Mutating a nanobody against a zinc-specific metallo-regulatory protein

The target is a zinc-specific metallo-regulatory protein from Bacillota: MTVEQALQLLKEKGYKYTGKREEMVRIFAQEKRYMSAREMLSRMQEEYPALSFDTVYRNLTLFTDLNIVEVTELGGERKYRFRCSMDEHHHHLICLSCGKTRHIRSCPLDGMFGQPDGFRITDHKFEIYGYCSDCEESHV

The starting nanobody, numbered sequentially rather than by an antibody scheme, is: EVQLQASGGGLVQAGGSLRLSCAASRSLSEFYASGWYRQAPGKQRELVASIYIPGITEYPDSVKGRFAISRDNAENTVYLQMNSLKPEDTAVYYCNTRDAADNEFWGQGTQVTVSS

Backbone model:
Amino acid sequence: MTVEQALQLLKEKGYKYTGKREEMVRIFAQEKRYMSAREMLSRMQEEYPALSFDTVYRNLTLFTDLNIVEVTELGGERKYRFRCSMDEHHHHLICLSCGKTRHIRSCPLDGMFGQPDGFRITDHKFEIYGYCSDCEESHV
Amino acid sequence: EVQLQASGGGLVQAGGSLRLSCAASRSLSEFYASGWYRQAPGKQRELVASIYIPGITEYPDSVKGRFAISRDNAENTVYLQMNSLKPEDTAVYYCNTRDAADNEFWGQGTQVTVSS
């Protein structure tokens, strides 16, 4: 997902352009990590000092509904990041030190469960946690 | 369309407590946030409490520590517990729900009167 793709998707779905929406999208494109709603608010308040948590949370919900961002729970808190591809299904390696992510090339769970009787599978979560090489090297 | 019914207001002496209820006609999971607002005569409507899915809450300093918002998803109801009430809390209280498409849905007001 690029900044231009995200803004175009909002426009195609009938949502108004706002400088706040653009700034949120640009922050996600720059950070390339999972961020909480509070972290996004803190970053946004550098440009918009009076910005409310409600406005940030509303737009995070919108971006999630439009698949502009992805959501996970990390440490019991919802965290958000820019969707890195238009693929319907992907998973990440997550660095526990810096929060950087790397895309897993394919889903290791594809086909593992088949089609369970009496149950329609709609989604799953699969994330791998560890440390990136940069964070391991800093311990030397 | 979403219908919200607020109740639980009344007359109470300073230091007392009230619990407001706001029953929604649709599932609360459809809304990223619900809240309580109040408006005293001659003043602008002000936020009293917000609750965000999955459970983050916010309060202005004027009520923090005295008021608590909660929700019951099984009953589609948002509550406001008001403790240590003061005469300046006297107002009409309104509940709302908000969705990500910029829609806000408001209940009818319920009067809270705190006597000294």

All the structures and binding outcomes here come from computation, and none has been measured.

We begin with Tyr52Ile, in the binder's CDR2, and predicted affinity falls sharply. The tyrosine lies against target Phe53, Asp54 and Tyr57 and hydrogen-bonds to that aspartate. Isoleucine has neither ring nor hydroxyl, and the mutant cannot be placed reliably on the target.

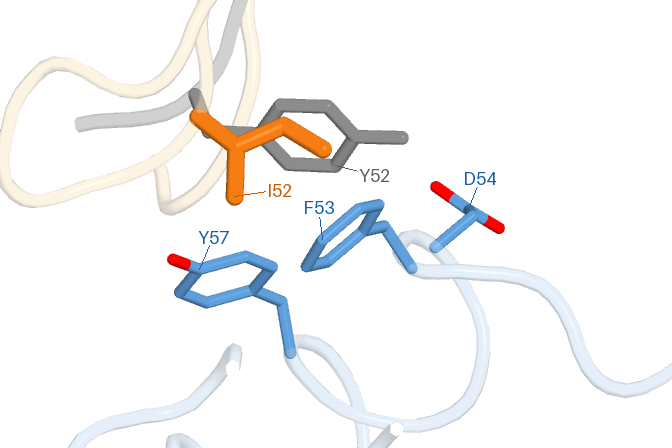
Tyr52Ile beside target Phe53, Asp54 and Tyr57, with the old side chain gray, the new one orange and target residues blue. Only one of the repeated predictions is pictured each time, with dashes for its possible hydrogen bonds; the text follows the consensus of the predictions, so the two can differ.

Pro54Asp, in the same loop, is predicted to be advantageous and becomes the incumbent, our best design so far. Proline touches target Arg78; aspartate keeps that contact and also touches and hydrogen-bonds to target Tyr57. An acid plausibly suits a spot beside an arginine. Meanwhile, binder Ile53 loses its backbone hydrogen bond to Tyr57, and binder Tyr52 now bonds to the backbone of target Asp54.

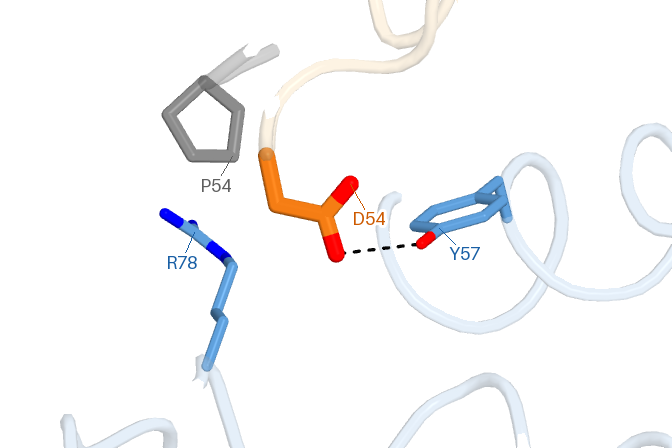
Pro54Asp with target Tyr57 and Arg78.

On this new background, Tyr52Ile ranks far worse. Again the calculation finds no convincing binding mode, so the binder's new aspartate apparently cannot compensate for the missing tyrosine.

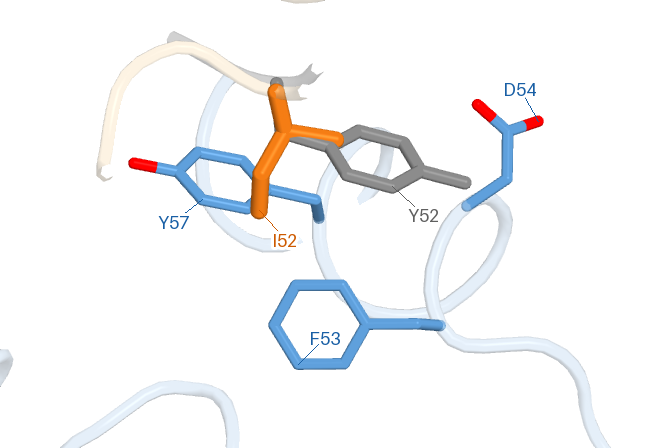
Tyr52Ile with target Phe53, Asp54 and Tyr57.

In CDR3, Arg98Glu with Asp99Pro is predicted to be severely damaging. Binder Arg98 forms a salt bridge with target Asp54, and glutamate puts negative charge beside negative charge. Position 99 only grazes target Arg58 either way. That arginine loses its bridge to binder Asp102 but gains a hydrogen bond from binder Tyr32. Repulsion is a likely culprit, although the proline may contribute.

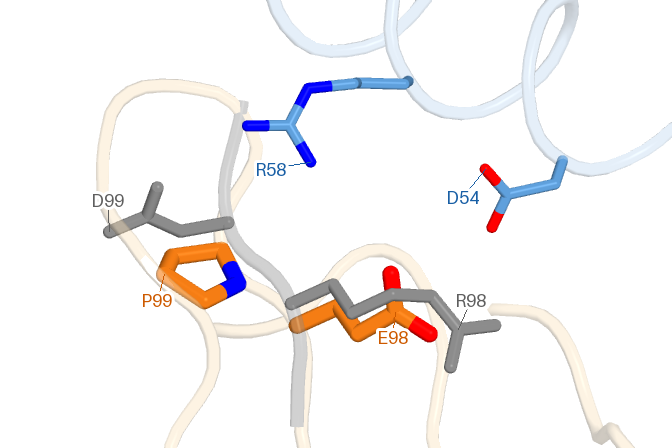
Arg98Glu and Asp99Pro with target Asp54 and Arg58.

The binder mutation Asp54Ser is disfavored by the calculation. Serine preserves the hydrogen bond and contact with target Tyr57 but no longer reaches target Arg78. This suggests that aspartate's value includes its reach or charge next to the arginine.

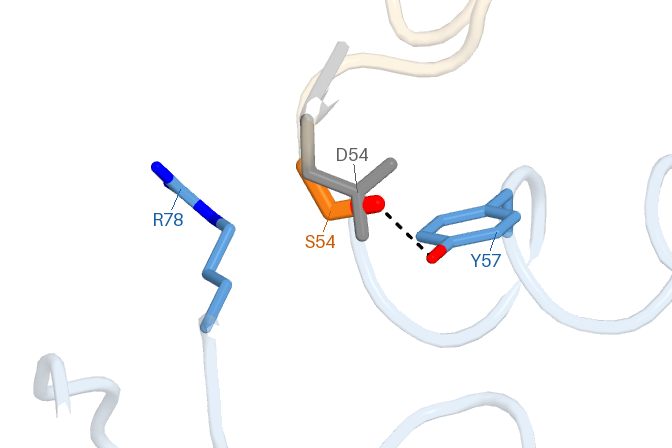
Asp54Ser with target Tyr57 and Arg78.

With Tyr32Asn, in CDR1, predicted affinity falls steeply. This tyrosine hydrogen-bonds to target Asp54 and spreads across Asp54, Tyr57, Arg58 and Thr61 on a target helix. Asparagine can make hydrogen bonds but is probably too small to cover that surface, and no dependable complex emerges.

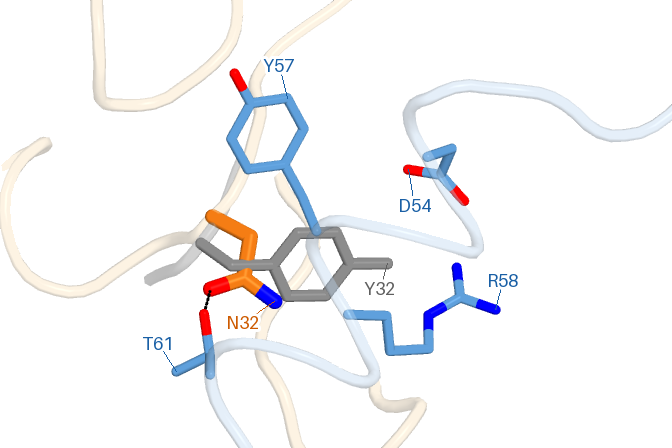
Tyr32Asn with target Asp54, Tyr57, Arg58 and Thr61.

Asp102Ser, in CDR3, is predicted to be neutral, and the incumbent stays. The aspartate's salt bridge with target Arg58 gives way to a glancing touch. Salt bridges exposed to water often contribute little, and this one appears dispensable.

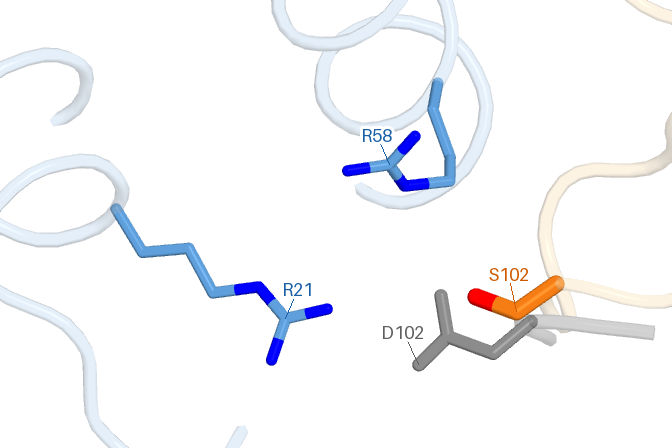
Asp102Ser with target Arg21 and Arg58.

Arg98His together with Ala100Leu ranks much worse. In the incumbent's CDR3, Arg98 pairs with target Asp54 and Ala100 rests against target Thr61 and Leu62. Histidine is shorter and mostly uncharged, while leucine may crowd the helix, but without a trustworthy structure we cannot apportion the blame.

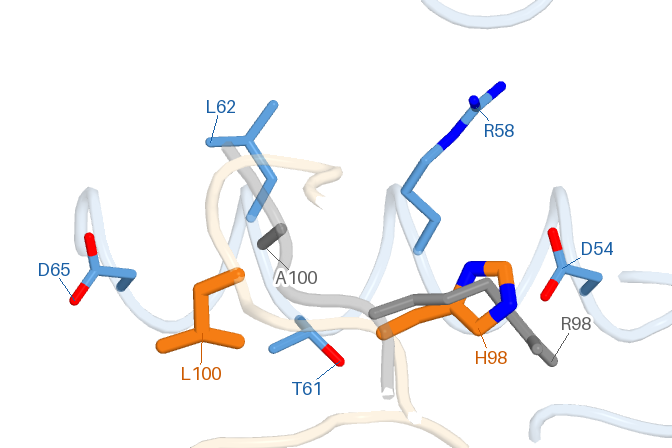
Arg98His and Ala100Leu with target Asp54, Arg58, Thr61, Leu62 and Asp65.

Ala33Arg in CDR1, paired with Ala101Met in CDR3, is predicted to be strongly deleterious. Both alanines merely brush the target. The arginine adds a salt bridge with target Asp54, and the methionine settles against target Tyr15. These apparent gains do not explain the result.

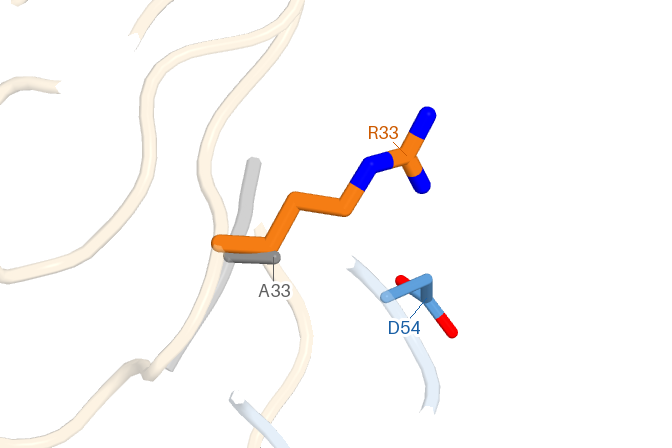
Ala33Arg with target Asp54.

Combining Tyr52Phe and Asp54Ser in the binder is heavily disfavored. Phenylalanine keeps the ring's contacts with target Phe53, Asp54 and Tyr57 but cannot make the hydrogen bond to the target backbone. Serine again loses target Arg78. Since Asp54Ser alone costs less in the calculation, we can infer that the hydroxyl of Tyr52 matters.

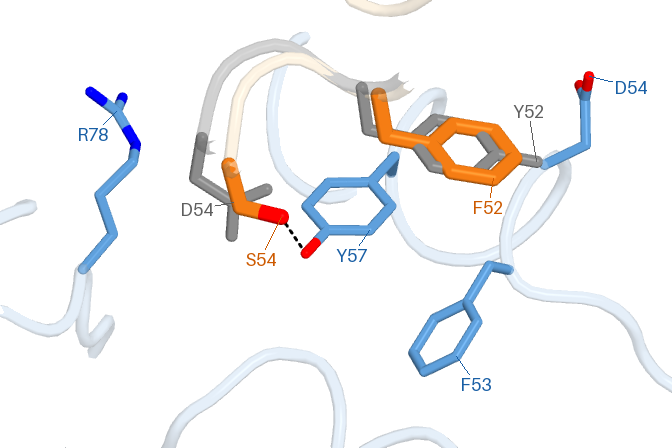
Tyr52Phe and Asp54Ser with target Phe53, Asp54, Tyr57 and Arg78.

For Tyr32Val with Ile53Trp, predicted affinity falls a long way. Valine removes the broad CDR1 ring and its hydrogen bond, while tryptophan adds bulk where CDR2's Ile53 meets target Tyr57 and Arg78. The binding mode becomes uncertain. Losing Tyr32 could be enough, so we learn little about the tryptophan.

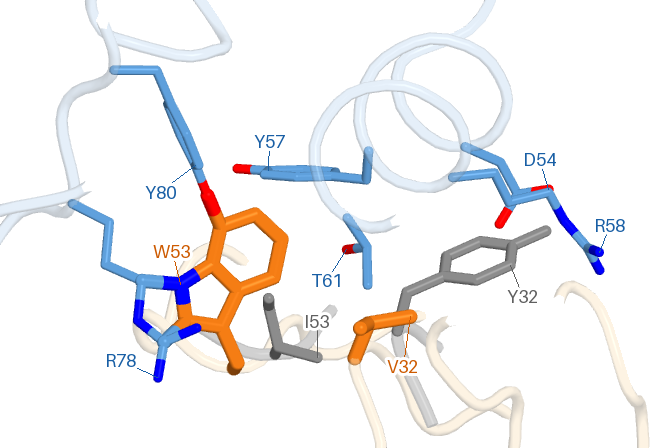
Tyr32Val and Ile53Trp with target Asp54, Tyr57, Arg58, Thr61, Arg78 and Tyr80.

Ile56Leu with Asp102Gly is predicted to be beneficial, and this mutant becomes the incumbent. In CDR2, isoleucine touches target Tyr57, whereas leucine, branching farther from the backbone, also reaches target Phe53. In CDR3, glycine gives up the salt bridge with target Arg58, and the backbone of binder Ala100 gains a hydrogen bond to that arginine. Better hydrophobic fit or a more flexible loop could be responsible; neither mutation is tested alone.

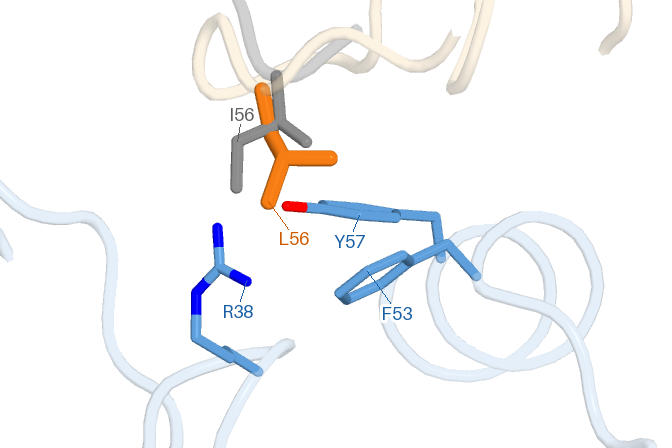
Ile56Leu with target Arg38, Phe53 and Tyr57.

Glu58Leu, in CDR2, ranks worse. Both side chains lie against target Phe53, but binder Tyr52 loses its hydrogen bond to the target backbone. The glutamate may help position that tyrosine. Its charge may also suit target Arg38, with which it forms a salt bridge in the starting design, though not in the incumbent.

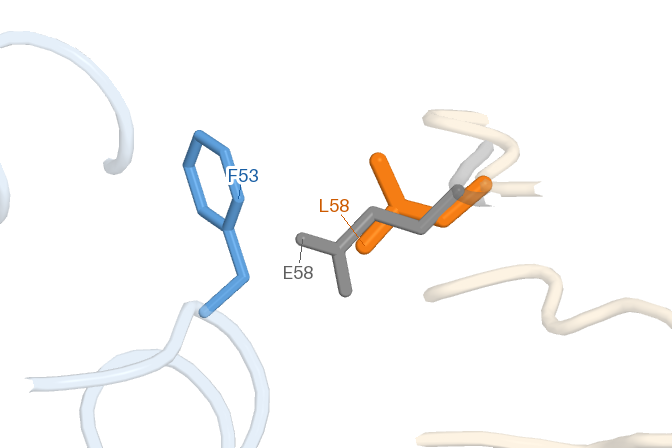
Glu58Leu with target Phe53.

The CDR2 pair Asp54Phe and Leu56Gln is predicted to be very damaging. Phenylalanine touches target Arg78 but abandons target Tyr57. Glutamine hydrogen-bonds to Tyr57 but loses target Phe53, and binder Ile53 loses contact with Arg78. Exchanging the loop's polar and hydrophobic positions seems to spoil its fit, though the two effects cannot be separated.

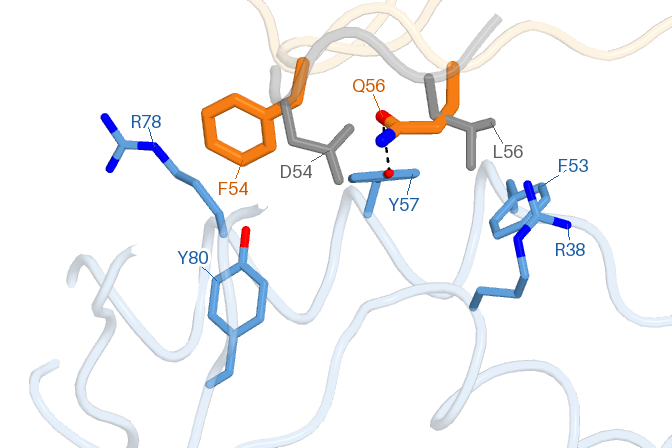
Asp54Phe and Leu56Gln with target Arg38, Phe53, Tyr57, Arg78 and Tyr80.

Tyr52His is strongly disfavored by the calculation. The smaller ring retains only target Tyr57, losing target Phe53, Asp54 and the backbone hydrogen bond. Taken with isoleucine and phenylalanine, this suggests that the position needs both tyrosine's full ring and its hydroxyl.

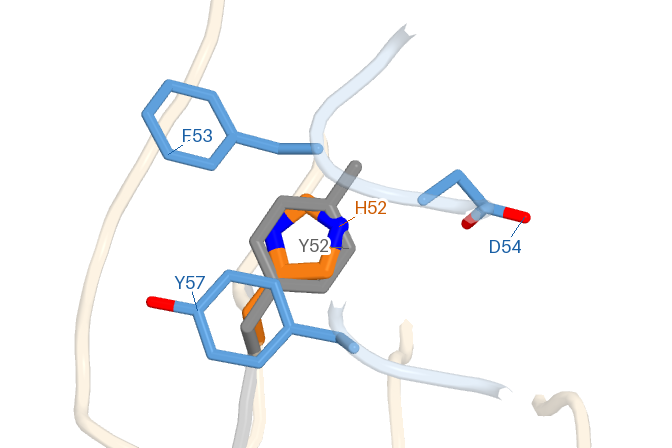
Tyr52His with target Phe53, Asp54 and Tyr57.

Glu30Arg with Leu56Phe is predicted to be tolerated, with no clear gain, so we keep the incumbent. Position 30, in CDR1, makes no lasting target contact with either charge. Phenylalanine meets target Phe53 and Tyr57 just as leucine does, suggesting room for more than one hydrophobic shape.

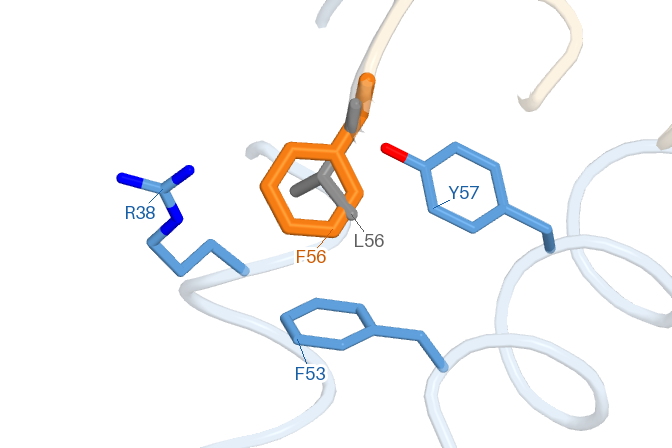
Leu56Phe with target Arg38, Phe53 and Tyr57.

Ala100Ser leaves predicted affinity about level and is not carried forward. Serine keeps the backbone hydrogen bond to target Arg58 and the contacts with target Thr61 and Leu62, and adds a hydrogen bond to target Asp65. The new bond may only repay the cost of taking a hydroxyl out of water.

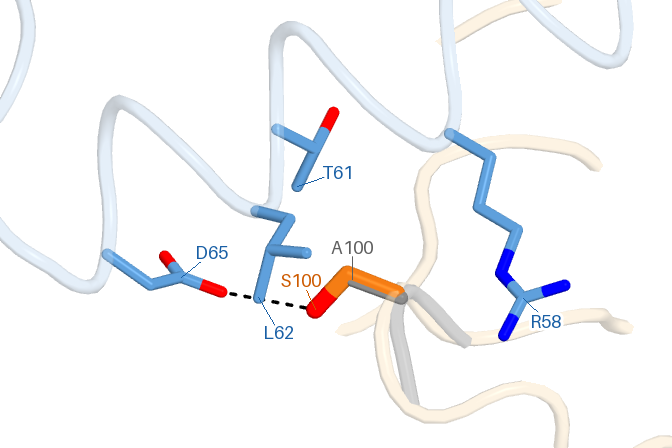
Ala100Ser with target Arg58, Thr61, Leu62 and Asp65.

Tyr32Arg with Ala100Glu ranks far worse, and the calculation settles on no credible complex. Arginine replaces the ring that covers the target helix, while glutamate brings bulk and negative charge near target Leu62 and Asp65. Either could be responsible.

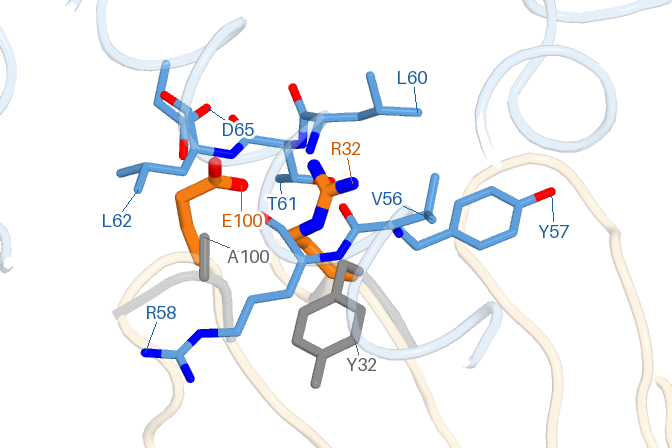
Tyr32Arg and Ala100Glu, laid onto the incumbent's pose, with target Val56, Tyr57, Arg58, Leu60, Thr61, Leu62 and Asp65.

The best design overall carries Pro54Asp, Ile56Leu and Asp102Gly. It ranks far better than the starting nanobody, and its interface is predicted with confidence.

Its sequence is: EVQLQASGGGLVQAGGSLRLSCAASRSLSEFYASGWYRQAPGKQRELVASIYIDGLTEYPDSVKGRFAISRDNAENTVYLQMNSLKPEDTAVYYCNTRDAAGNEFWGQGTQVTVSS

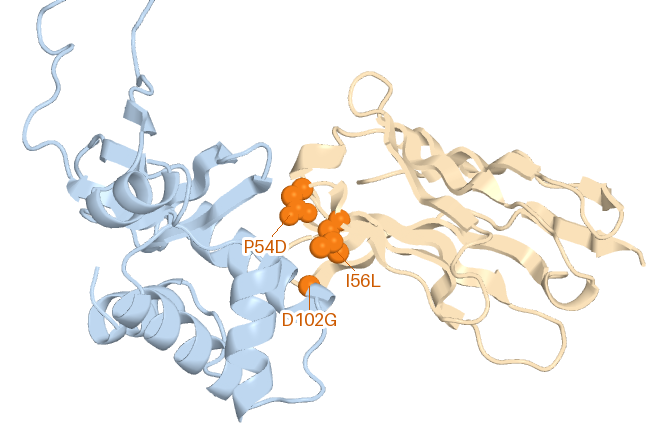
The final complex, with the target pale blue, the binder pale orange and side chains that differ from the start as orange spheres.

So what does this target want? The predictions favor covering its helical surface from Phe53 to Leu62 with tyrosines at binder positions 32 and 52, each offering a broad ring and a hydrogen bond to target Asp54. They also favor binder Arg98 opposite that aspartate, although the evidence comes only from double mutants.

In CDR2, they favor Ile53 and Asp54 against target Tyr57 and Arg78, leucine or phenylalanine at 56 against target Phe53 and Tyr57, and glutamate over leucine at 58. In CDR3, a small residue at 100, alanine or serine, suits target Thr61 and Leu62, and position 102 needs no acid.

The predictions argue against replacing either tyrosine, placing negative charge beside target Asp54, or exchanging the polar and hydrophobic roles of binder positions 54 and 56. Nor do they reliably reward an extra salt bridge or hydrogen bond for its own sake.